The target is a cysteine-rich CPCC domain-containing protein from Micromonosporaceae.

Target sequence: MPIGECHGRLASVIEQSLDCCPCCAYRTGCTTCPVCFWTDDGQRDADAGAVAGGPNGDISLSDAQLNFAIYGASHPRYVDVVRPPRSDELP

Starting nanobody, numbered sequentially rather than by an antibody scheme: DVQLVESGGGLVQPGGSLRLSCAASGFSVGETNMGWFRQAPGKEREFIGAIVPVTDRIYYAVSEKGRFTISRDNSKNTLYLQMNSLRPEDTAVYYCAALEDLYNARLRPEDIDYWGQGTLVTVSS

Backbone model:
Amino acid sequence: MPIGECHGRLASVIEQSLDCCPCCAYRTGCTTCPVCFWTDDGQRDADAGAVAGGPNGDISLSDAQLNFAIYGASHPRYVDVVRPPRSDELP
Amino acid sequence: DVQLVESGGGLVQPGGSLRLSCAASGFSVGETNMGWFRQAPGKEREFIGAIVPVTDRIYYAVSEKGRFTISRDNSKNTLYLQMNSLRPEDTAVYYCAALEDLYNARLRPEDIDYWGQGTLVTVSS
């Protein structure tokens, strides 16, 4: 698979709608998003201010979303490991 | 030739509201990553918020928590900043910004491709 490629989601009649990353909104369908490096811990907009303390450390989803807007990654430390979305990852 | 022209600034009392406009030419607002910044006297330019059309996401700096709203009108090719519950510390020159990077929202000042000239907002009793 190409750079930072995550596998597609389980095939179904909706397989064209891969899960959007809750941080960057691209359709990466990965546990750890290759576009922004947020690791999906189940947080969504309703609890985006919470710090879960897992693979994202002390960063809430809200923090990660803001970091993505500013730095292009869920945290500045990831700016050198992320990649742009591919055409098939656009929402 | 890209241009961004901010308007709508002025003097307003604390607690008041103001709507800033950013009229764009040379590109489509509906397809371009754009944002609002401000610069208070003696301070660095501060990120307020951004809109990313590809993902239909709007991002806000935490400090603006529900007081400011970014919107756009594609038929007028214009970006807006609605500011409510204004405070004296909101006094600043407000800038519209555009980024040619179609896929990443990297809206740091040093990465911005185009800036408007700014519009002054003064919040004073």

All structures and outcomes here are computed, not measured, so read every effect on binding as a prediction.

Q: What does T55A, in the binder's CDR2 loop, do to the starting design?

A: It is predicted to diminish binding. Thr55 rests against the target's Ala25, Tyr26 and Pro91, and alanine may be too small to fill that space, although the mutant cannot be placed reliably. The start remains the best design so far.

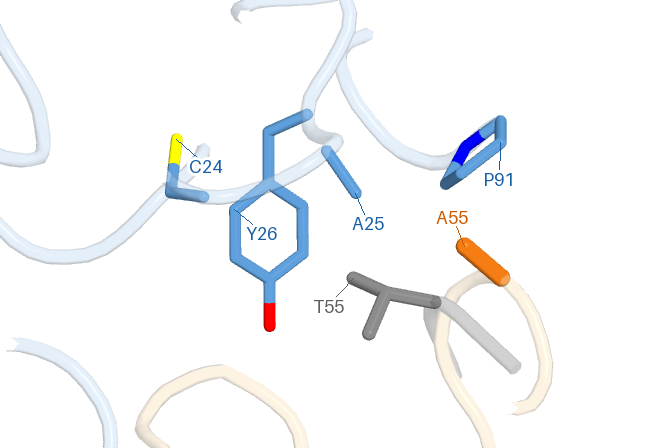
T55A near target Ala25, Tyr26 and Pro91, with the old side chain gray, the new one orange and target residues blue. Here and below, any dashes link polar atoms that lie close in one sampled model; the text goes by what most predictions agree on, which may be fewer bonds.

Q: How does Y103L, in CDR3, compare with the start?

A: Predicted binding is about the same, so Tyr103 stays. Leucine loses a backbone hydrogen bond to the target's Tyr26 but still meets its Pro85 and Leu90, suggesting that this nonpolar patch does not require an aromatic ring.

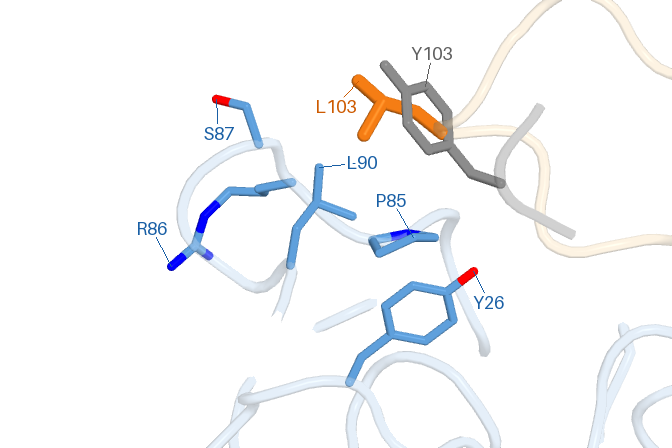
Y103L beside target Tyr26, Pro85 and Leu90.

Q: What follows from V54Y in CDR2?

A: The modelled interface deteriorates, and Val54 is retained. Valine lies against the target's Tyr26. A much larger ring might crowd that neighbour, but the mutant's position is too uncertain to tell.

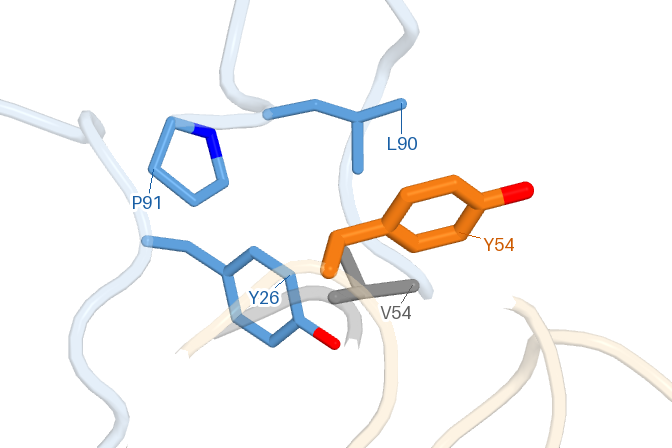
V54Y with target Tyr26, Leu90 and Pro91.

Q: R106L removes a positive charge from CDR3. How does this mutant fare?

A: It is less likely to bind, by the model, and is set aside. Arg106 touches the target's Tyr71 and Gly72, whereas leucine yields no dependable arrangement. The site may prefer a long, flexible side chain with a polar end.

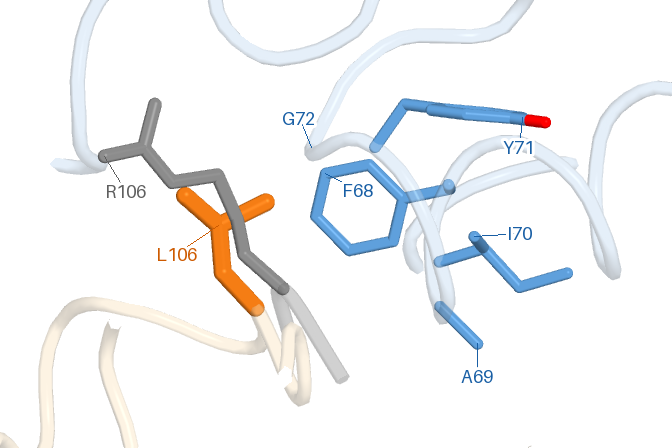
R106L alongside target residues Phe68 to Gly72.

Q: What if CDR2 takes the substitution T55Y?

A: The modelled interface deteriorates sharply, so threonine stays. The new contacts are uncertain, but the space beside the target's Ala25, Tyr26 and Pro91 probably cannot hold an aromatic ring.

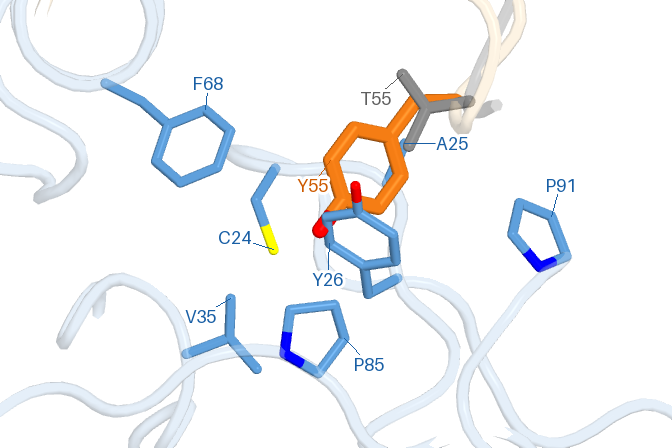
T55Y laid onto the earlier design's pose, near target Ala25, Tyr26 and Pro91.

Q: How does the binder respond to R57N in CDR2?

A: This substitution is predicted to diminish binding and is dropped. Arg57 hydrogen-bonds to the backbone of the target's Pro22 and leans on its Ala25. Asparagine may lack the reach, though no trustworthy model of the complex confirms this.

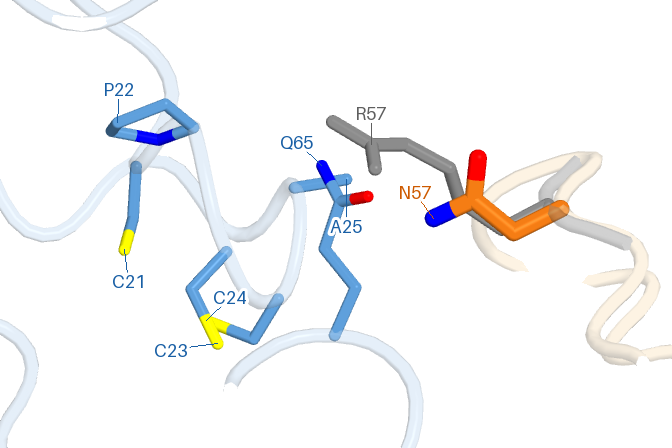
R57N near target Pro22, Cys23 and Ala25.

Q: What is the effect of Y59G, also in CDR2?

A: By the model, binding becomes less likely, and Tyr59 is kept. Its ring covers Gln65 and Ala69 on the target's helix. The mutant's placement is unclear, but glycine offers no side chain for that surface and may also loosen the binder's backbone.

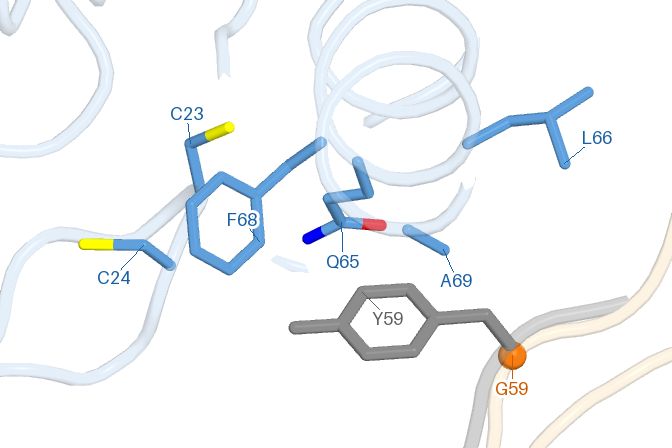
Y59G overlaid on the earlier design's pose, with target Gln65, Phe68 and Ala69.

Q: What comes of L102I in CDR3?

A: Predicted binding hardly moves, and the start is still the best design so far. Both side chains only graze the target's Tyr26, which may explain the tolerance. The binder's Arg106 gains a hydrogen bond to the backbone of target Val79, without evident benefit.

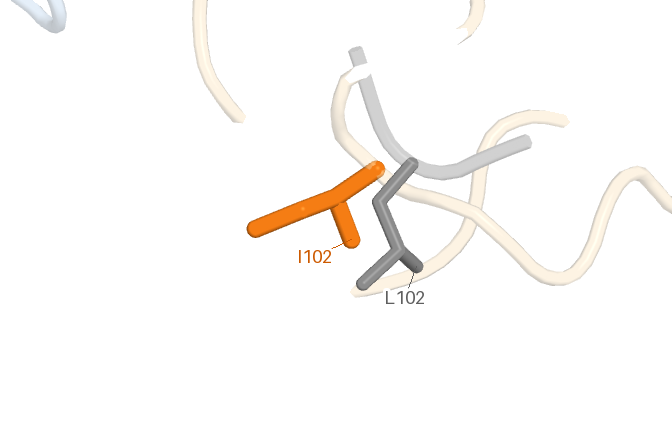
L102I, with no target residue close enough to be drawn.

Q: Y103S puts a small polar residue in CDR3. What happens?

A: The modelled interface deteriorates, and serine is not adopted. The mutant has no reliable fit to inspect. Since leucine was tolerated, a plausible cause is the loss of nonpolar bulk against the target's Pro85 and Leu90.

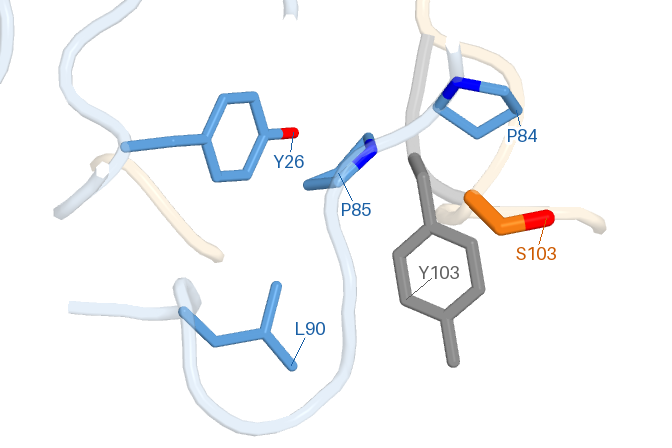
Y103S next to target Tyr26, Pro85 and Leu90.

Q: Where does R106I, in CDR3, leave the design?

A: It is far less likely to bind, by the model, so Arg106 remains. What replaces arginine's contacts with the target's Tyr71 and Gly72 is unresolved. Isoleucine loses the charge just as leucine does, and its branching next to the backbone may also strain the loop.

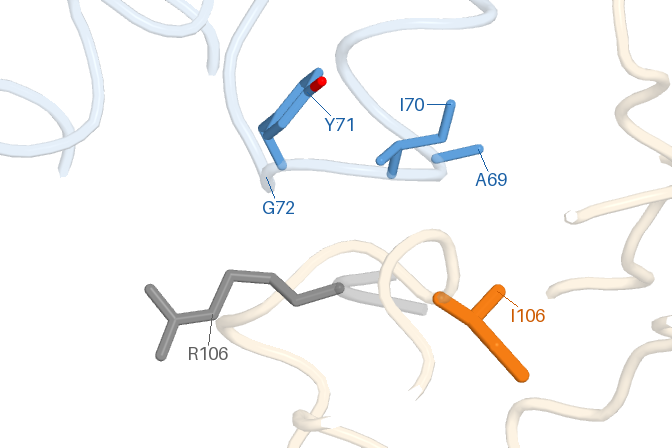
R106I superimposed on the earlier design's pose, beside target residues Ala69 to Gly72.

Q: How does N104T, in CDR3, turn out?

A: It is predicted to boost binding, and this mutant becomes the best design so far. Asn104 only brushes the target's Pro84, and threonine lightly touches both Pro84 and Gly72. The binder's Ala105 gains a backbone-to-backbone hydrogen bond with target Gly72, while its Thr55 loses contact with target Pro91. The benefit may therefore come from the shape of the loop more than from threonine's own contacts.

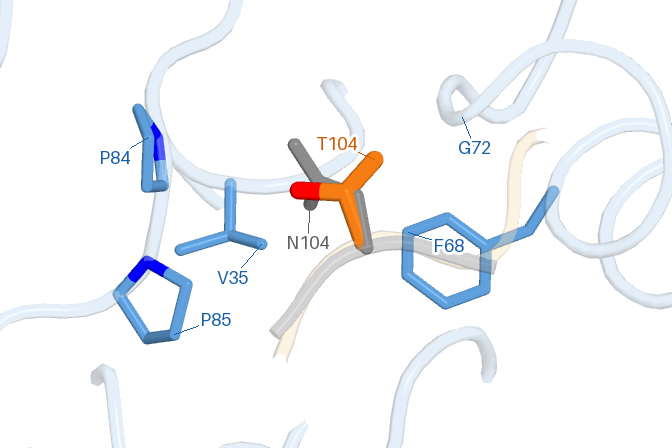
N104T among target Phe68, Gly72 and Pro84.

Q: With N104T in place, what does T55F do in CDR2?

A: It is predicted to diminish binding greatly and is discarded. Thr55 now sits against the target's Ala25 and Tyr26, and the mutant cannot be positioned with confidence. Phenylalanine fares like tyrosine, pointing to ring size as the likely problem.

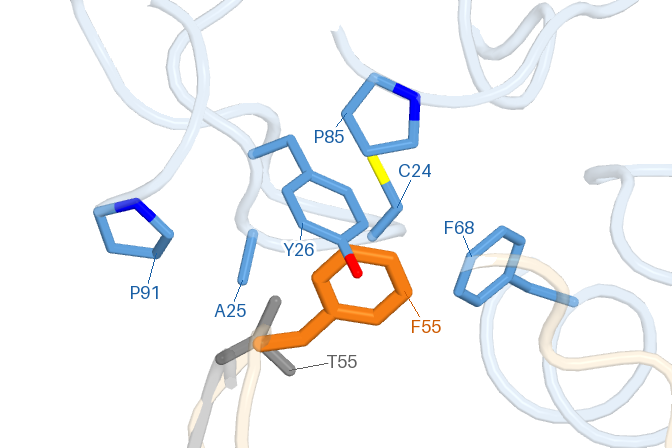
T55F laid onto the earlier design's pose, near target Ala25, Tyr26 and Phe68.

Q: What happens when A105P joins N104T in CDR3?

A: The modelled interface improves greatly, and the substitution is carried forward. Proline keeps alanine's contact with the target's Ala69 and the backbone hydrogen bond with its Gly72, while also reaching target Phe68. The ring adds nonpolar surface and may hold the loop in a suitable shape.

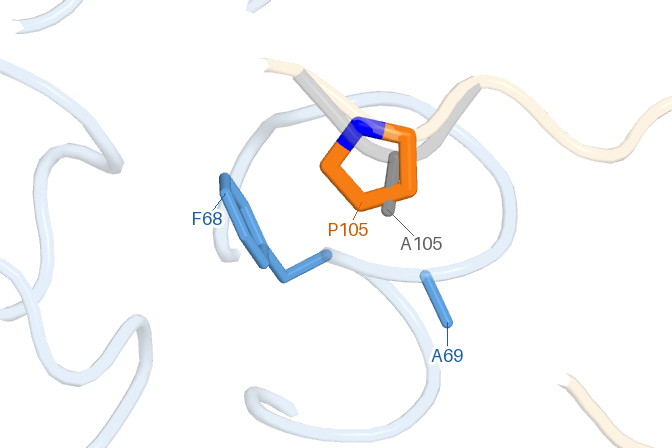
A105P facing target Phe68 and Ala69.

Q: In this double mutant, how does Y103P in CDR3 fare?

A: Binding is less likely, by the model, so tyrosine stays. Proline preserves the backbone hydrogen bond to the target's Tyr26 and the contact with its Pro85, but misses Leu90. Elsewhere, binder Thr104 shifts from target Gly72 to Phe68, and binder Tyr59 and Arg108 gain hydrogen bonds to the backbones of target Cys23 and Ile70, respectively. These mixed changes do not clearly explain the result.

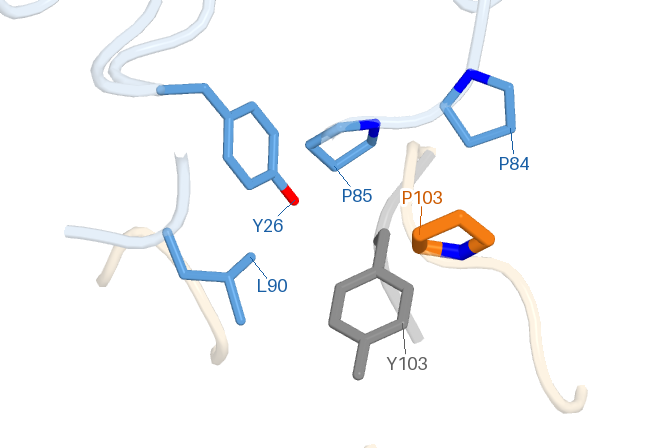
Y103P with target Tyr26, Pro85 and Leu90.

Q: What does Y103L do now that Thr104 and Pro105 are present?

A: Predicted binding is essentially unchanged, and the double mutant remains the best design so far. Leucine holds the backbone hydrogen bond to the target's Tyr26 and the contact with its Pro85, but not Leu90. Losing Leu90 is thus unlikely to explain Y103P alone, and proline's backbone restriction may matter more.

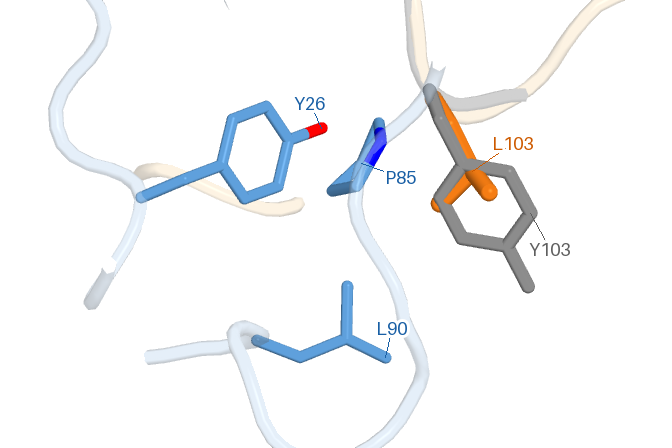
Y103L near target Tyr26, Pro85 and Leu90.

Q: What results from P105R in CDR3?

A: The modelled interface deteriorates severely, and Pro105 is retained. Proline nestles against the target's Phe68 and Ala69, with a backbone hydrogen bond to its Gly72. No credible arrangement emerges for arginine, whose length and charge probably suit this nonpolar spot poorly.

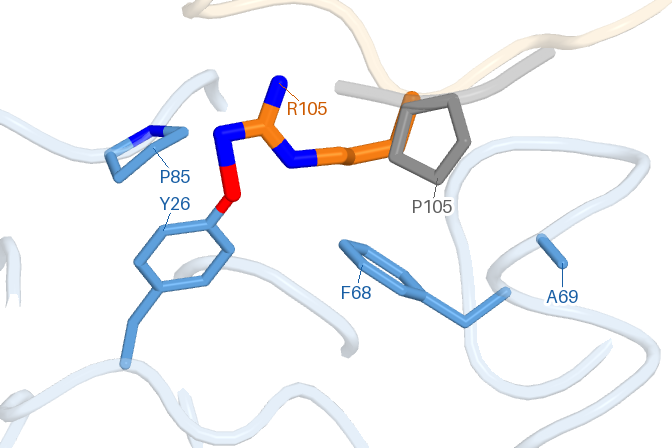
P105R beside target Tyr26, Phe68 and Ala69.

Q: How does R106V, in CDR3, affect the double mutant?

A: It is predicted to diminish binding sharply, so arginine stays. Both residues only skim the target from Ala69 to Gly72. However, binder Thr104 loses contact with target Gly72, and binder Pro105 loses its contact with target Ala69 and its hydrogen bond with Gly72. A new hydrogen bond from binder Arg57 to the backbone of target Cys23 does not compensate. Arg106 may matter mainly by supporting the loop around it.

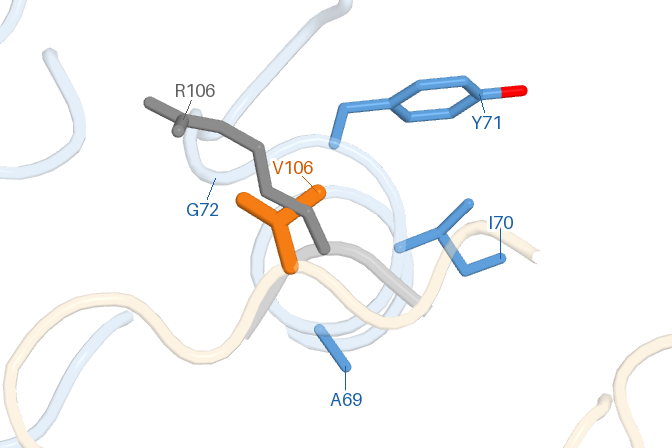
R106V alongside target residues Ala69 to Gly72.

Q: L107A shortens a CDR3 side chain. What is the outcome?

A: The mutant is more likely to bind, by the model, and the substitution is kept. Like leucine, alanine forms backbone-to-backbone hydrogen bonds with the target's Ala69 and Ile70. The gains lie elsewhere: binder Phe47 reaches target Ala69, binder Arg57 forms a salt bridge with target Asp45, and binder Tyr59 hydrogen-bonds to the backbone of target Cys23. A smaller side chain may let the nanobody settle closer.

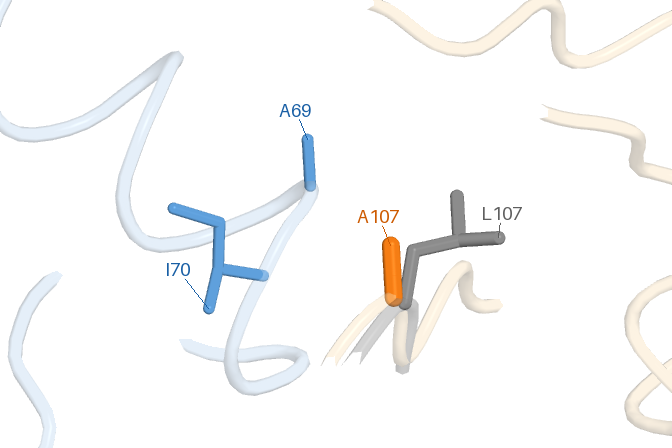
L107A next to target Ala69 and Ile70.

The best design overall combines N104T, A105P and L107A. Its interface is modelled with confidence, and it is predicted to be far more likely to bind than the start.

Final sequence: DVQLVESGGGLVQPGGSLRLSCAASGFSVGETNMGWFRQAPGKEREFIGAIVPVTDRIYYAVSEKGRFTISRDNSKNTLYLQMNSLRPEDTAVYYCAALEDLYTPRARPEDIDYWGQGTLVTVSS

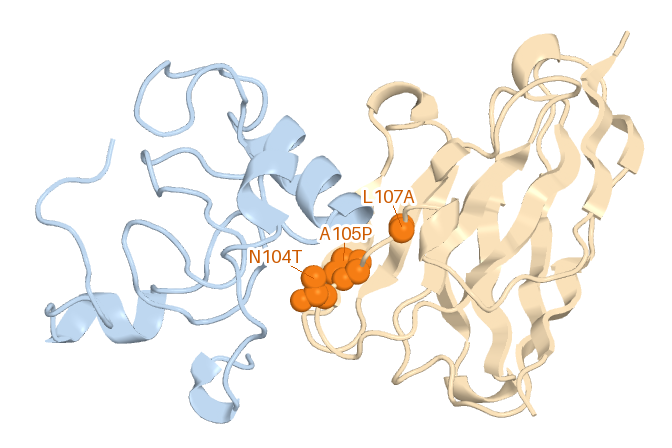
The whole final complex, with the target pale blue, the binder pale orange and the side chains from N104T, A105P and L107A as orange spheres.

For this target, the predictions favor a CDR3 whose backbone lies close along the end of the helix, from target Phe68 to Gly72. In the binder, that means threonine at 104, proline at 105 and a small alanine at 107, whose backbone supplies hydrogen bonds. Framework Phe47, along with Tyr59 and Arg108, gives the binder broad side chains to cover the same helix. Facing the target's loops, the binder does best with compact Val54 and Thr55, a long, positive Arg57 that reaches target Asp45, and tyrosine or leucine at 103 against target Pro85.

The predictions argue against aromatic rings at binder positions 54 and 55, alanine at 55, asparagine at 57, glycine at 59, serine or proline at 103, and arginine at 105. They also favor keeping Arg106 over branched hydrophobic replacements, even though its own contact with the target becomes light.